# Nanobody swaps against the large ribosomal subunit protein uL23

The target is the large ribosomal subunit protein uL23 from Bacteria.

Target sequence: MHVFQVLKRPIITEKSTLLQEQNKYVFEILPRANKTQVREAVERAFDVNVTNVNIVMNAGENRRLRNGRWLRTSATKKAIVTVASGQTIQLFEGA

Starting nanobody, numbered sequentially along the chain: QVQLQESGGGLVQPGGSLRLSCAASGTISGFYIMGWYRQAPGKERELVASISYKGNAEYAESVEGRFTISRDNVKNTLYLQMNSLKPEDTAMYYCRDFFTDSWGQGTQVTVSS

Structure prediction before any mutation:
Amino acid sequence: MHVFQVLKRPIITEKSTLLQEQNKYVFEILPRANKTQVREAVERAFDVNVTNVNIVMNAGENRRLRNGRWLRTSATKKAIVTVASGQTIQLFEGA
Amino acid sequence: QVQLQESGGGLVQPGGSLRLSCAASGTISGFYIMGWYRQAPGKERELVASISYKGNAEYAESVEGRFTISRDNVKNTLYLQMNSLKPEDTAMYYCRDFFTDSWGQGTQVTVSS
């Protein structure tokens, strides 16, 4: 439907923040999204040129809670998007 | 964290116009992509229009040319100008911030025959 729907949210972690130093940005994406859709969405949303898109699937995992119970996390689909040299995406600025 | 409040809905005749507003407040990490959705009775909620922080807009095919999405980044307000309204545009309209997955409570738009 809309090009922007494929981008669910940016992934902001210590690891993904280090990737930003290499012009790489991580987004959670819809399960049915492909590389072409992700490239178009990022380019239009942020006015940048995308040089590469890597799709990563993370299966759900079991995690032990403080109360001793197990929690199964949901599977996620992520994209690692590489932006052209000299361009950046600023994911931490508010309005 | 983000609170969204829609306004501007109402009853209008076919061919009429309405302007919806969505005021955003609260602590946020970014309003990079926002949008308007609608849900008619008995139907699934659908995306009507979306806009990036930089003003790049996308529209559902059914409303392109008739609706215009815009935003005021100073006031943190999202707008939807709806022209040439049709009975099929009747729905509850919702404002959404994509990255926080935050929704407003909705504003009713009714286009009566």
């Amino acid at each position: 439907m809309h090009v922007f729907q494929v981008l669910k949210r940016p992934i902001i972690t210590e690891k993904s923040t280090l990737l930003q130093e290499q012009n790489k940005y991580v987004f959670e994406i819809l399960p049915r999204a492909n590389k072409t859709q992700v490239r178009e969405a990022v380019e239009r949303a942020f006015d940048v040129n995308v040089t590469n898109v890597n799709i990563v699937m993370n299966a759900g995992e079991n995690r032990r809670l403080r109360n001793g119970r197990w929690l199964r996390t949901s599977a996620t689909k992520k994209a690692i998007v590489t932006v052209a040299s000299g361009q950046t995406i600023q994911l931490f600025e508010g309005a | 964290q983000v609170q969204l409040q829609e306004s501007g809905g109402g009853l209008v005749q076919p061919g009429g116009s309405l302007r919806l507003s969505c005021a955003a407040s609260g602590t946020i990490s970014g309003f990079y992509i926002m949008g308007w959705y609608r849900q008619a009775p008995g139907k699934e909620r659908e995306l009507v229009a979306s806009i990036s922080y930089k003003g790049n807009a996308e529209y559902a095919e059914s409303v392109e040319g008739r609706f215009t999405i815009s935003r005021d980044n100073v006031k943190n307000t999202l707008y939807l100008q709806m022209n040439s309204l049709k009975p099929e545009d009747t729905a509850m309209y919702y404002c959404r911030d994509f990255f926080t997955d935050s929704w407003g409570q909705g504003t009713q738009v009714t286009v009566s025959s």

Every structure and every verdict on binding below is computed; nothing here was measured.

## Trial 1: Gly30→Asp and Ser50→Arg

The first trial puts Asp at position 30 in CDR1 and Arg at position 50 in CDR2. The pair is predicted to bind worse than the starting design, which remains the baseline. The swaps replace a residue with no side chain and a small polar one with two charged ones, negative at 30 and positive at 50. Neither the baseline nor the variant settles into a reliable modelled pose, so there are no old or new contacts to compare, and the cause stays open. Nor can the drop be assigned to one swap, since the two are made together.

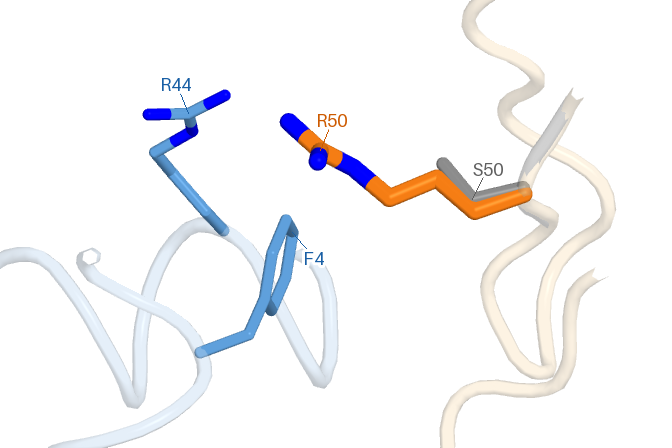
Close-up of Ser50→Arg near target residues Phe4 and Arg44, with the old side chain in gray, the new one in orange and the target in blue; the old binder is laid onto the new pose. Each close-up shows one of several predicted models, with close polar atoms joined by dashes; some don't hold up in repeat predictions, and the text doesn't count them.

## Trial 2: Ser29→Asp and Ile33→Pro

Both swaps fall in CDR1: Ser29 becomes Asp and Ile33 becomes Pro. Predicted affinity is lower, and the baseline is unchanged. Ile33 is a greasy, flexible side chain, whereas proline is more compact and restricts the backbone of the loop that carries it. That restriction may contribute to the loss, though this is only an inference: the model gives no dependable contacts for either version, and the new negative charge at position 29 could matter just as much.

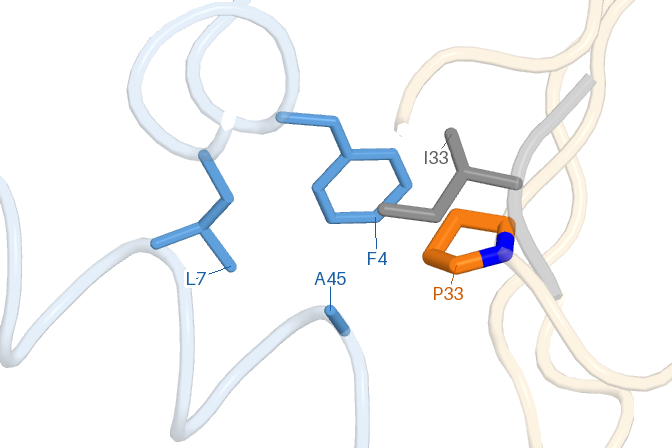
Close-up of Ile33→Pro, with target residues Phe4, Leu7 and Ala45 drawn.

## Trial 3: Ser50→Met and Ser52→Glu

Here two small polar serines of CDR2 are exchanged, one for the long, greasy Met and the other for the negatively charged Glu. The double variant is predicted to bind worse, so it is set aside. Both side chains grow considerably, but in different chemical directions, and the trial cannot say which change costs more. With the pose still uncertain before and after, the contacts give no explanation.

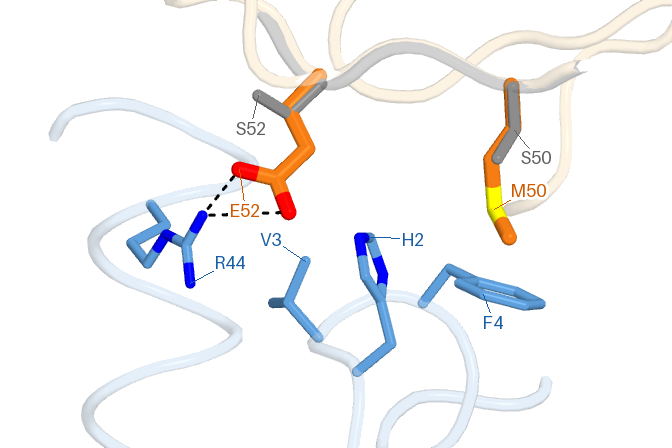
Close-up of Ser50→Met and Ser52→Glu beside target residues His2, Val3, Phe4 and Arg44, with the old binder laid onto the new pose.

## Trial 4: Ser50→Phe and Phe99→Arg

This trial adds an aromatic ring at position 50 in CDR2 and removes one at position 99 in CDR3, where Arg takes over. Predicted affinity is again lower, and the starting design stays in place. The swap at 99 trades a large, water-avoiding ring for a positively charged chain, a drastic change of character. Whether that or the added bulk at 50 drives the result is unknown, because neither version has a pose firm enough to read contacts from.

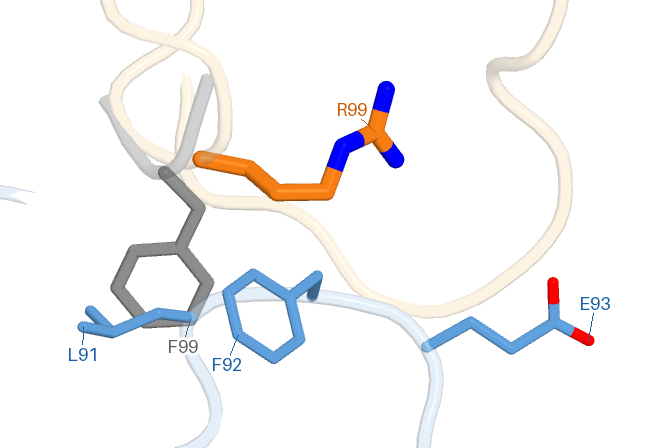
Close-up of Phe99→Arg with target residues Leu91, Phe92 and Glu93, the old binder laid onto the new pose.

## Trial 5: Phe99→Leu

A single swap in CDR3 replaces Phe99 with Leu. The variant is predicted to bind worse than the baseline, which is kept. Because nothing else changes, the loss belongs to this position. Leu is still greasy, but it is smaller and has no aromatic ring, so the result suggests that greasiness alone does not replace Phe here. The interface remains unresolved in both models, and that reading rests on the side chains, not on observed contacts.

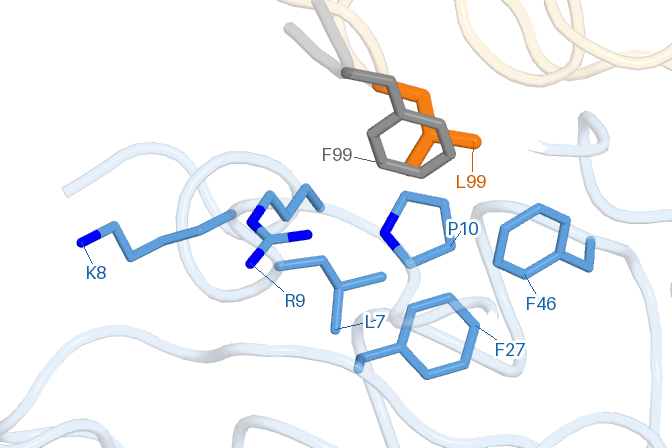
Close-up of Phe99→Leu among target residues Leu7, Lys8, Arg9, Pro10, Phe27 and Phe46.

## Trial 6: Ser52→Asn

Ser52, in CDR2, becomes Asn, with no other change. Predicted affinity is lower, and the baseline does not move. Both residues are polar and uncharged, so the main difference is size: Asn is the bulkier of the two. Extra bulk is therefore a possible reason for the loss, but no trustworthy pose is available on either side of the swap to test it.

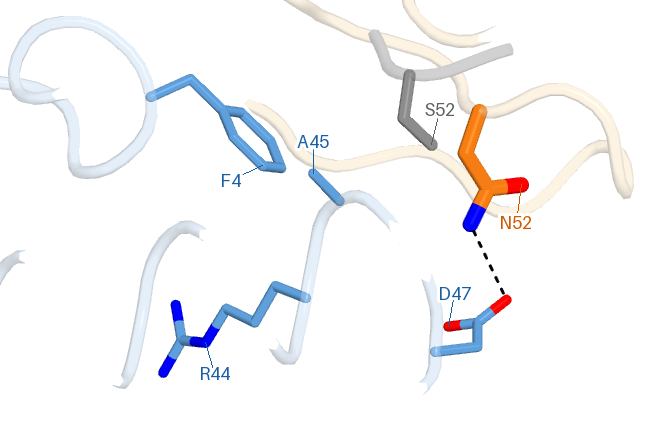
Close-up of Ser52→Asn, showing target residues Phe4, Arg44, Ala45 and Asp47.

## Trial 7: Glu58→Asp

Glu58, at the end of CDR2, is shortened to Asp. The variant is predicted to bind better, and it becomes the new baseline. Glu58 has no reliably modelled contacts. With Asp58 the complex settles into a defined pose, in which the new side chain hydrogen-bonds to the target's His2 and to the backbone of Val3, and also rests against Val3. The negative charge is the same in both residues, so the shorter reach of Asp probably suits this spot better. As the only change, this swap can be credited with the predicted gain.

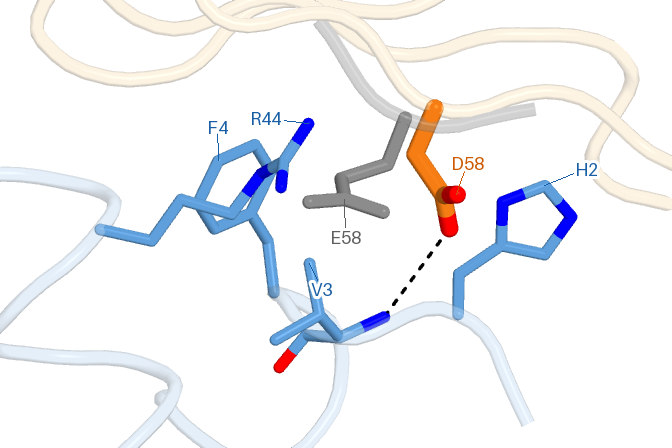
Close-up of Glu58→Asp with target residues His2, Val3, Phe4 and Arg44.

## Trial 8: Tyr32→Thr and Ser52→Gly

Tyr32 in CDR1 becomes Thr, and Ser52 in CDR2 becomes Gly. The pair is predicted to bind far worse, leaving the Asp58 design as the baseline. In that baseline, Tyr32 lies against the target's Phe46 and Gln90 and hydrogen-bonds to the backbone of Gln90, while Ser52 sits against Phe4 and Ala45. The variant loses its defined pose, so none of these contacts can be confirmed. Thr has no aromatic ring to cover Phe46, which likely contributes, but the loss of the Ser52 side chain may also count.

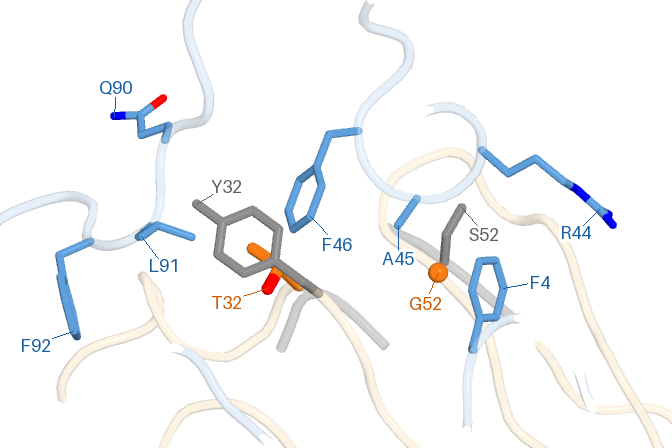
Close-up of Tyr32→Thr and Ser52→Gly, with target residues Phe4, Arg44, Ala45, Phe46, Gln90, Leu91 and Phe92 drawn.

## Trial 9: Ser29→Phe and Ser52→Val

A bulky aromatic enters CDR1 at position 29, and Val replaces Ser52 in CDR2. Predicted affinity is far lower, and the baseline is retained. Ser29 has no lasting contact with the target, whereas Ser52 touches the target's Phe4 and Ala45. Val is greasy and might seem at home beside those two residues, yet the variant has no dependable pose. The contacts do not reveal whether the new ring at 29, the change at 52 or both are responsible.

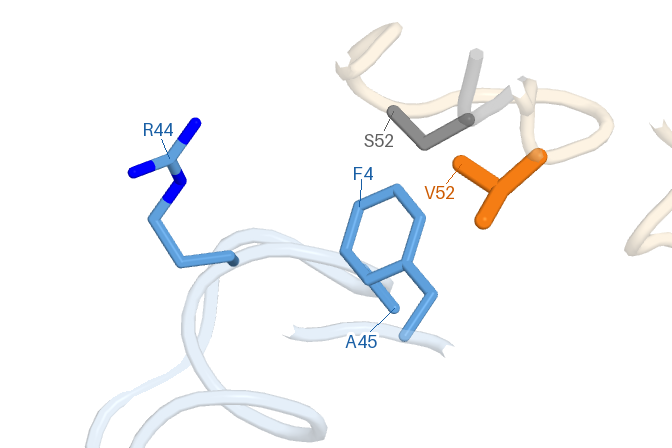
Close-up of Ser52→Val near target residues Phe4, Arg44 and Ala45.

## Trial 10: Lys54→Phe and Phe99→Val

Lys54 in CDR2 becomes Phe, and Phe99 in CDR3 becomes Val. This combination is predicted to bind worse, so the baseline carries on unchanged. Lys54 lies beside the target's Asp47. Phe99 has a much broader role, touching Arg9, Pro10, Phe27 and Phe46. After the swaps the pose is no longer reliable. Val is too small to fill the space of a Phe ring, which plausibly weakens the CDR3 contact, though the swap at 54 is not separated from it.

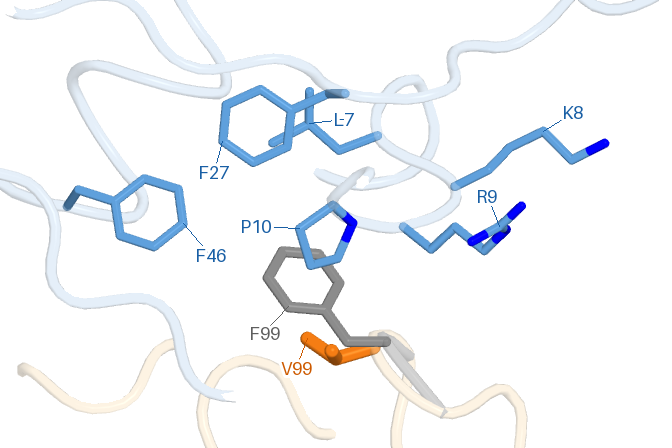
Close-up of Phe99→Val with target residues Leu7, Lys8, Arg9, Pro10, Phe27 and Phe46, the variant laid onto the earlier design's pose.

## Trial 11: Thr27→Ser and Asp58→Tyr

Thr27 in CDR1 is trimmed to Ser, while Asp58 in CDR2 gives way to Tyr. Predicted affinity is lower, and Asp58 stays in the baseline. Thr27 makes only marginal contact with the target's Ala95. Asp58 does more, with its hydrogen bonds to His2 and to the backbone of Val3. The variant has no firm pose in which to look for replacements. Tyr is much larger than Asp and carries no negative charge, a likely handicap here, although the paired swap leaves some doubt.

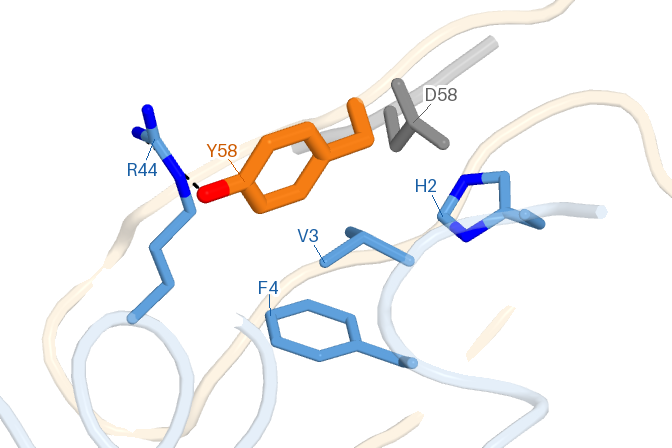
Close-up of Asp58→Tyr beside target residues His2, Val3, Phe4 and Arg44.

## Trial 12: Thr27→Leu and Tyr32→Ser

Both swaps are in CDR1: Thr27 becomes Leu and Tyr32 becomes Ser. The variant is predicted to bind far worse, and the baseline holds. Thr27 again has little to lose, with only a glancing contact to the target's Ala95. Tyr32 contributes contact with Phe46 and Gln90 plus a hydrogen bond to the backbone of Gln90. Ser is polar but lacks the ring, so it probably cannot cover Phe46. The modelled pose is lost, and a contribution from Leu27 cannot be excluded.

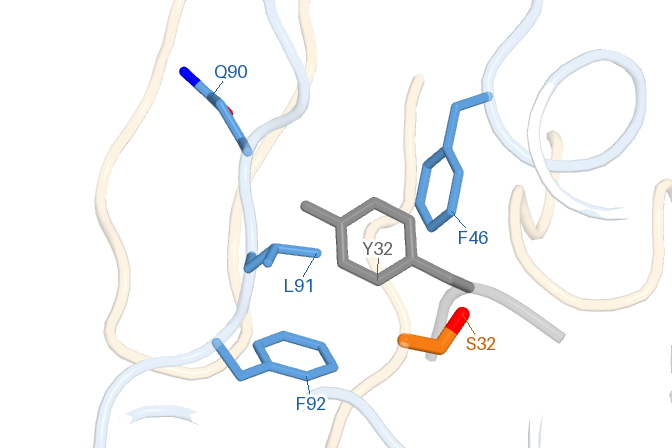
Close-up of Tyr32→Ser with target residues Phe46, Gln90, Leu91 and Phe92.

## Trial 13: Gly30→Tyr and Ser50→Pro

Tyr replaces Gly30 in CDR1, and Pro replaces Ser50 in CDR2. The double variant is predicted to bind far better and becomes the new baseline. Gly30 has no steady contact; Tyr30 lies against the target's Phe92. Ser50 only grazes His2 and Phe4, while Pro50 rests firmly on both. Added nonpolar and aromatic surface beside these target rings is a reasonable explanation.

Other contacts shift as well. Tyr37 gains a hydrogen bond to Gln5, and Asp58 gains a salt bridge with Arg44. In exchange, Leu47 leaves Gln5, the backbone of Ala57 loses its hydrogen bond to Arg44, and Asp58 gives up its bond to the backbone of Val3. The two swaps share the credit, since neither is tried alone.

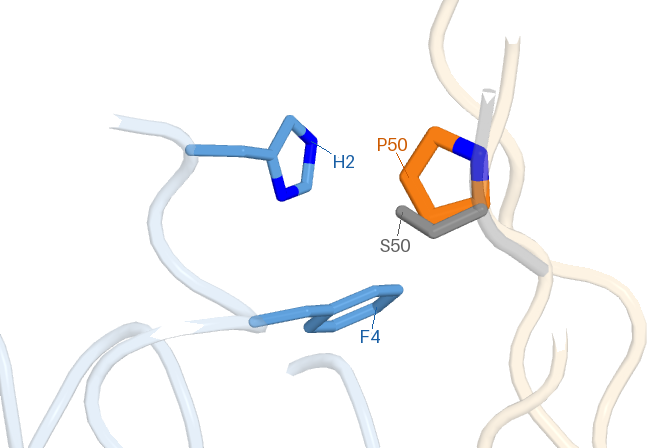
Close-up of Ser50→Pro with target residues His2 and Phe4.

## Trial 14: Tyr53→Arg and Lys54→Gly

Two neighbors in CDR2 change: Tyr53 becomes Arg and Lys54 becomes Gly. Together they are predicted to bind better, and the baseline now includes both. The direct contacts hardly account for this. Position 53 has only a light touch on the target's Ala45 before and after, and position 54 goes from resting on Phe46 and Asp47 to a faint contact with Asp47. Nearby, Asn56 exchanges a hydrogen bond to the backbone of Arg44 for one to its side chain. That rearrangement may help, but the source of the gain remains unclear.

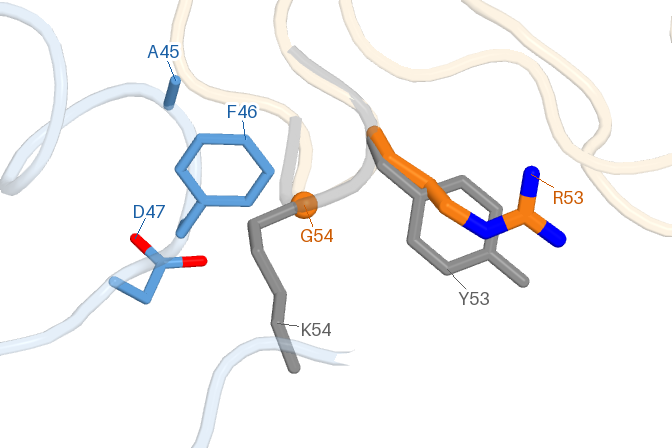
Close-up of Tyr53→Arg and Lys54→Gly near target residues Ala45, Phe46 and Asp47.

## Trial 15: Tyr32→Trp and Ile33→Val

Two adjacent CDR1 residues are exchanged for close relatives: Tyr32 for Trp and Ile33 for Val. Predicted affinity is lower, so the baseline is kept. Tyr32 now touches the target's Phe46 and Leu91 and hydrogen-bonds to the backbone of Gln90 and Phe92. Trp32 keeps Phe46 and the bond to Gln90, but contacts Gln90 in place of Leu91 and loses the bond to Phe92. Val33 still meets Phe4 but no longer reaches Ala45. The lost contacts are consistent with the result, without dividing the blame.

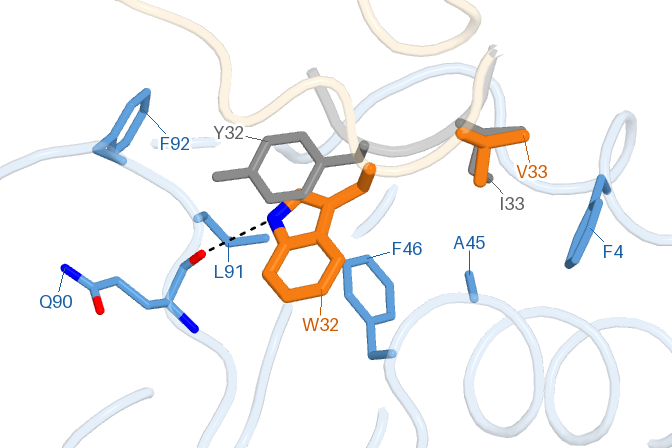
Close-up of Tyr32→Trp and Ile33→Val, with target residues Phe4, Ala45, Phe46, Gln90, Leu91 and Phe92 drawn.

## Trial 16: Tyr32→Phe and Phe99→Leu

Tyr32 in CDR1 becomes Phe, and Phe99 in CDR3 becomes Leu. The pair is predicted to bind far worse, and the baseline is unaltered. Phe32 keeps an aromatic ring on the target's Phe46 but loses Leu91 and both hydrogen bonds to the target backbone, as expected for a side chain without a polar group. Leu99 stays on Pro10 and Phe46 but gives up Leu7 and Arg9. Elsewhere, Tyr37 loses its hydrogen bond to Gln5, and Phe98 moves off the same residue. Damage therefore appears on several fronts at once.

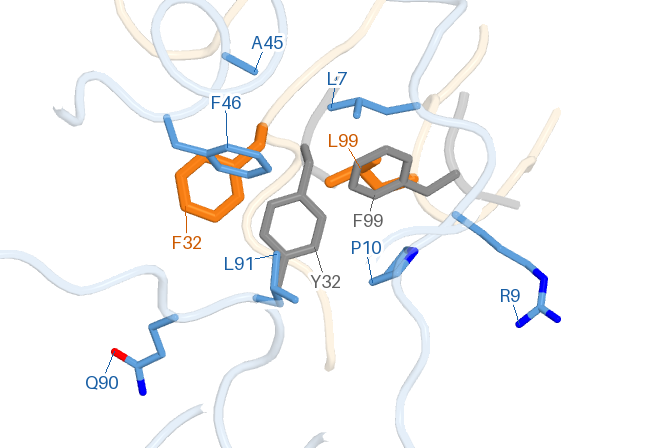
Close-up of Tyr32→Phe and Phe99→Leu with target residues Leu7, Arg9, Pro10, Ala45, Phe46, Gln90 and Leu91.

## Trial 17: Tyr32→Asn and Asp58→Glu

Asn replaces Tyr32 in CDR1, and Glu returns at position 58 in CDR2. Predicted affinity is far lower, and the baseline stands. Tyr32 provides its usual contacts with Phe46 and Leu91 and its two bonds to the target backbone. Asp58 hydrogen-bonds to His2, rests against it and forms the salt bridge with Arg44. None of this can be traced in the variant, whose pose is unreliable. Asn is polar but has no ring for Phe46, a probable weakness, while the longer Glu may add to it.

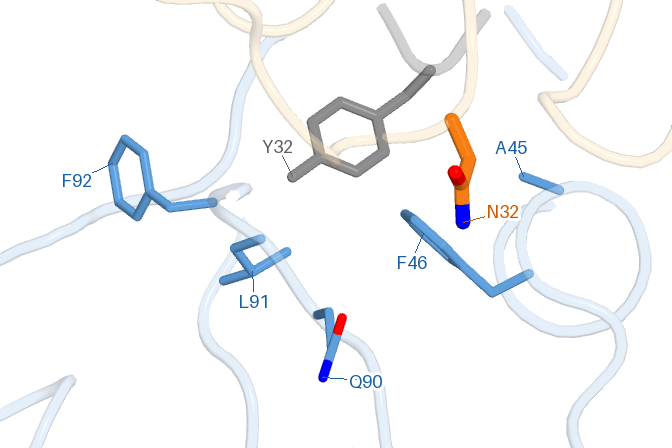
Close-up of Tyr32→Asn among target residues Ala45, Phe46, Gln90, Leu91 and Phe92.

## Trial 18: Pro50→Ala and Phe99→Leu

Pro50 in CDR2 shrinks to Ala, and Phe99 in CDR3 becomes Leu. The variant is predicted to bind far worse, and the baseline is not replaced. Ala50 keeps Phe4 but loses His2. Leu99 holds on to Pro10 and Phe46 and picks up Leu91, but drops Leu7 and Arg9. The hydrogen bonds from Tyr37 to Gln5 and from Asn56 to Arg44 disappear, as does the salt bridge between Asp58 and Arg44. Both new side chains are smaller, which probably loosens the fit, though their shares cannot be separated.

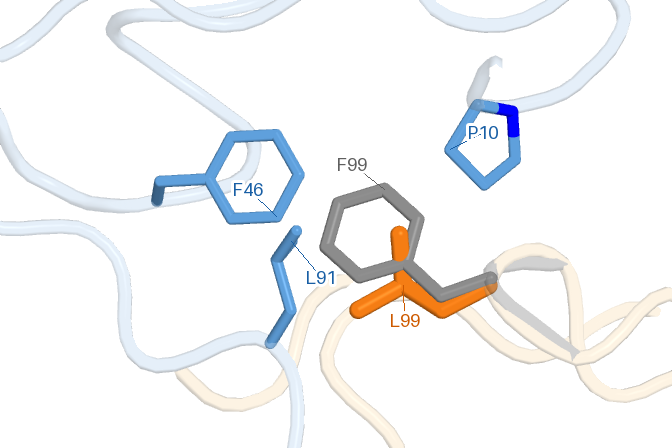
Close-up of Phe99→Leu with target residues Pro10, Phe46 and Leu91, the old binder laid onto the new pose.

## The overall best design

The best design is the one from trial 14, carrying Tyr30, Pro50, Arg53, Gly54 and Asp58. It is predicted to bind far better than the starting nanobody, and its modelled interface is well defined.

Final sequence: QVQLQESGGGLVQPGGSLRLSCAASGTISYFYIMGWYRQAPGKERELVAPISRGGNADYAESVEGRFTISRDNVKNTLYLQMNSLKPEDTAMYYCRDFFTDSWGQGTQVTVSS

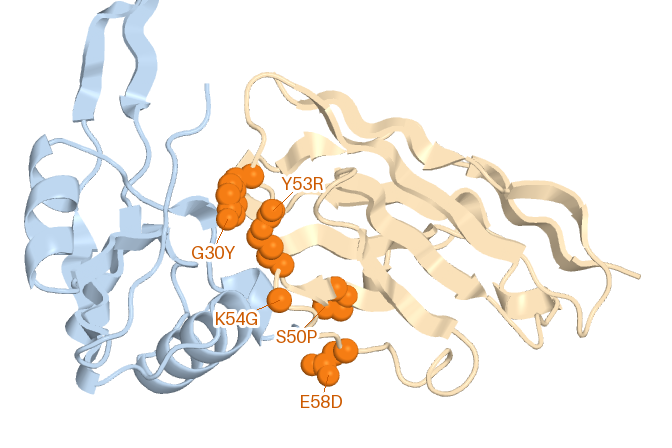
The whole final complex, with the target in pale blue, the binder in pale orange and the side chains that differ from the start shown as orange spheres.

## What this target wants from a binder

The predictions favor a mostly greasy, aromatic contact surface with a few well-placed polar groups. In CDR3, position 99 favors Phe, which reaches the target's Leu7, Arg9, Pro10 and Phe46. Leu alone is predicted to be worse, and Arg and Val also fall short in paired trials. In CDR1, position 32 favors Tyr, which combines a ring against Phe46 with hydrogen bonds to the target backbone. Thr, Ser, Asn, Phe and Trp all do worse, though always alongside another swap.

Position 58 favors a short acid. Asp improves on Glu when tested alone, and in the final model it meets both His2 and Arg44. Position 50 appears to suit Pro against His2 and Phe4, and Tyr30 adds contact with Phe92, but those two arrive together. Ser52 is best left alone: Asn is worse by itself, and Glu, Gly and Val fail in company. Ile33, which lies on Phe4 and Ala45, also looks worth keeping, with less certainty.

What to avoid is trimming the aromatic residues at 32 and 99, or lengthening the acid at 58. Arg53 and Gly54 belong to the best design, but their contacts are slight, so they offer a weaker lesson than the positions above.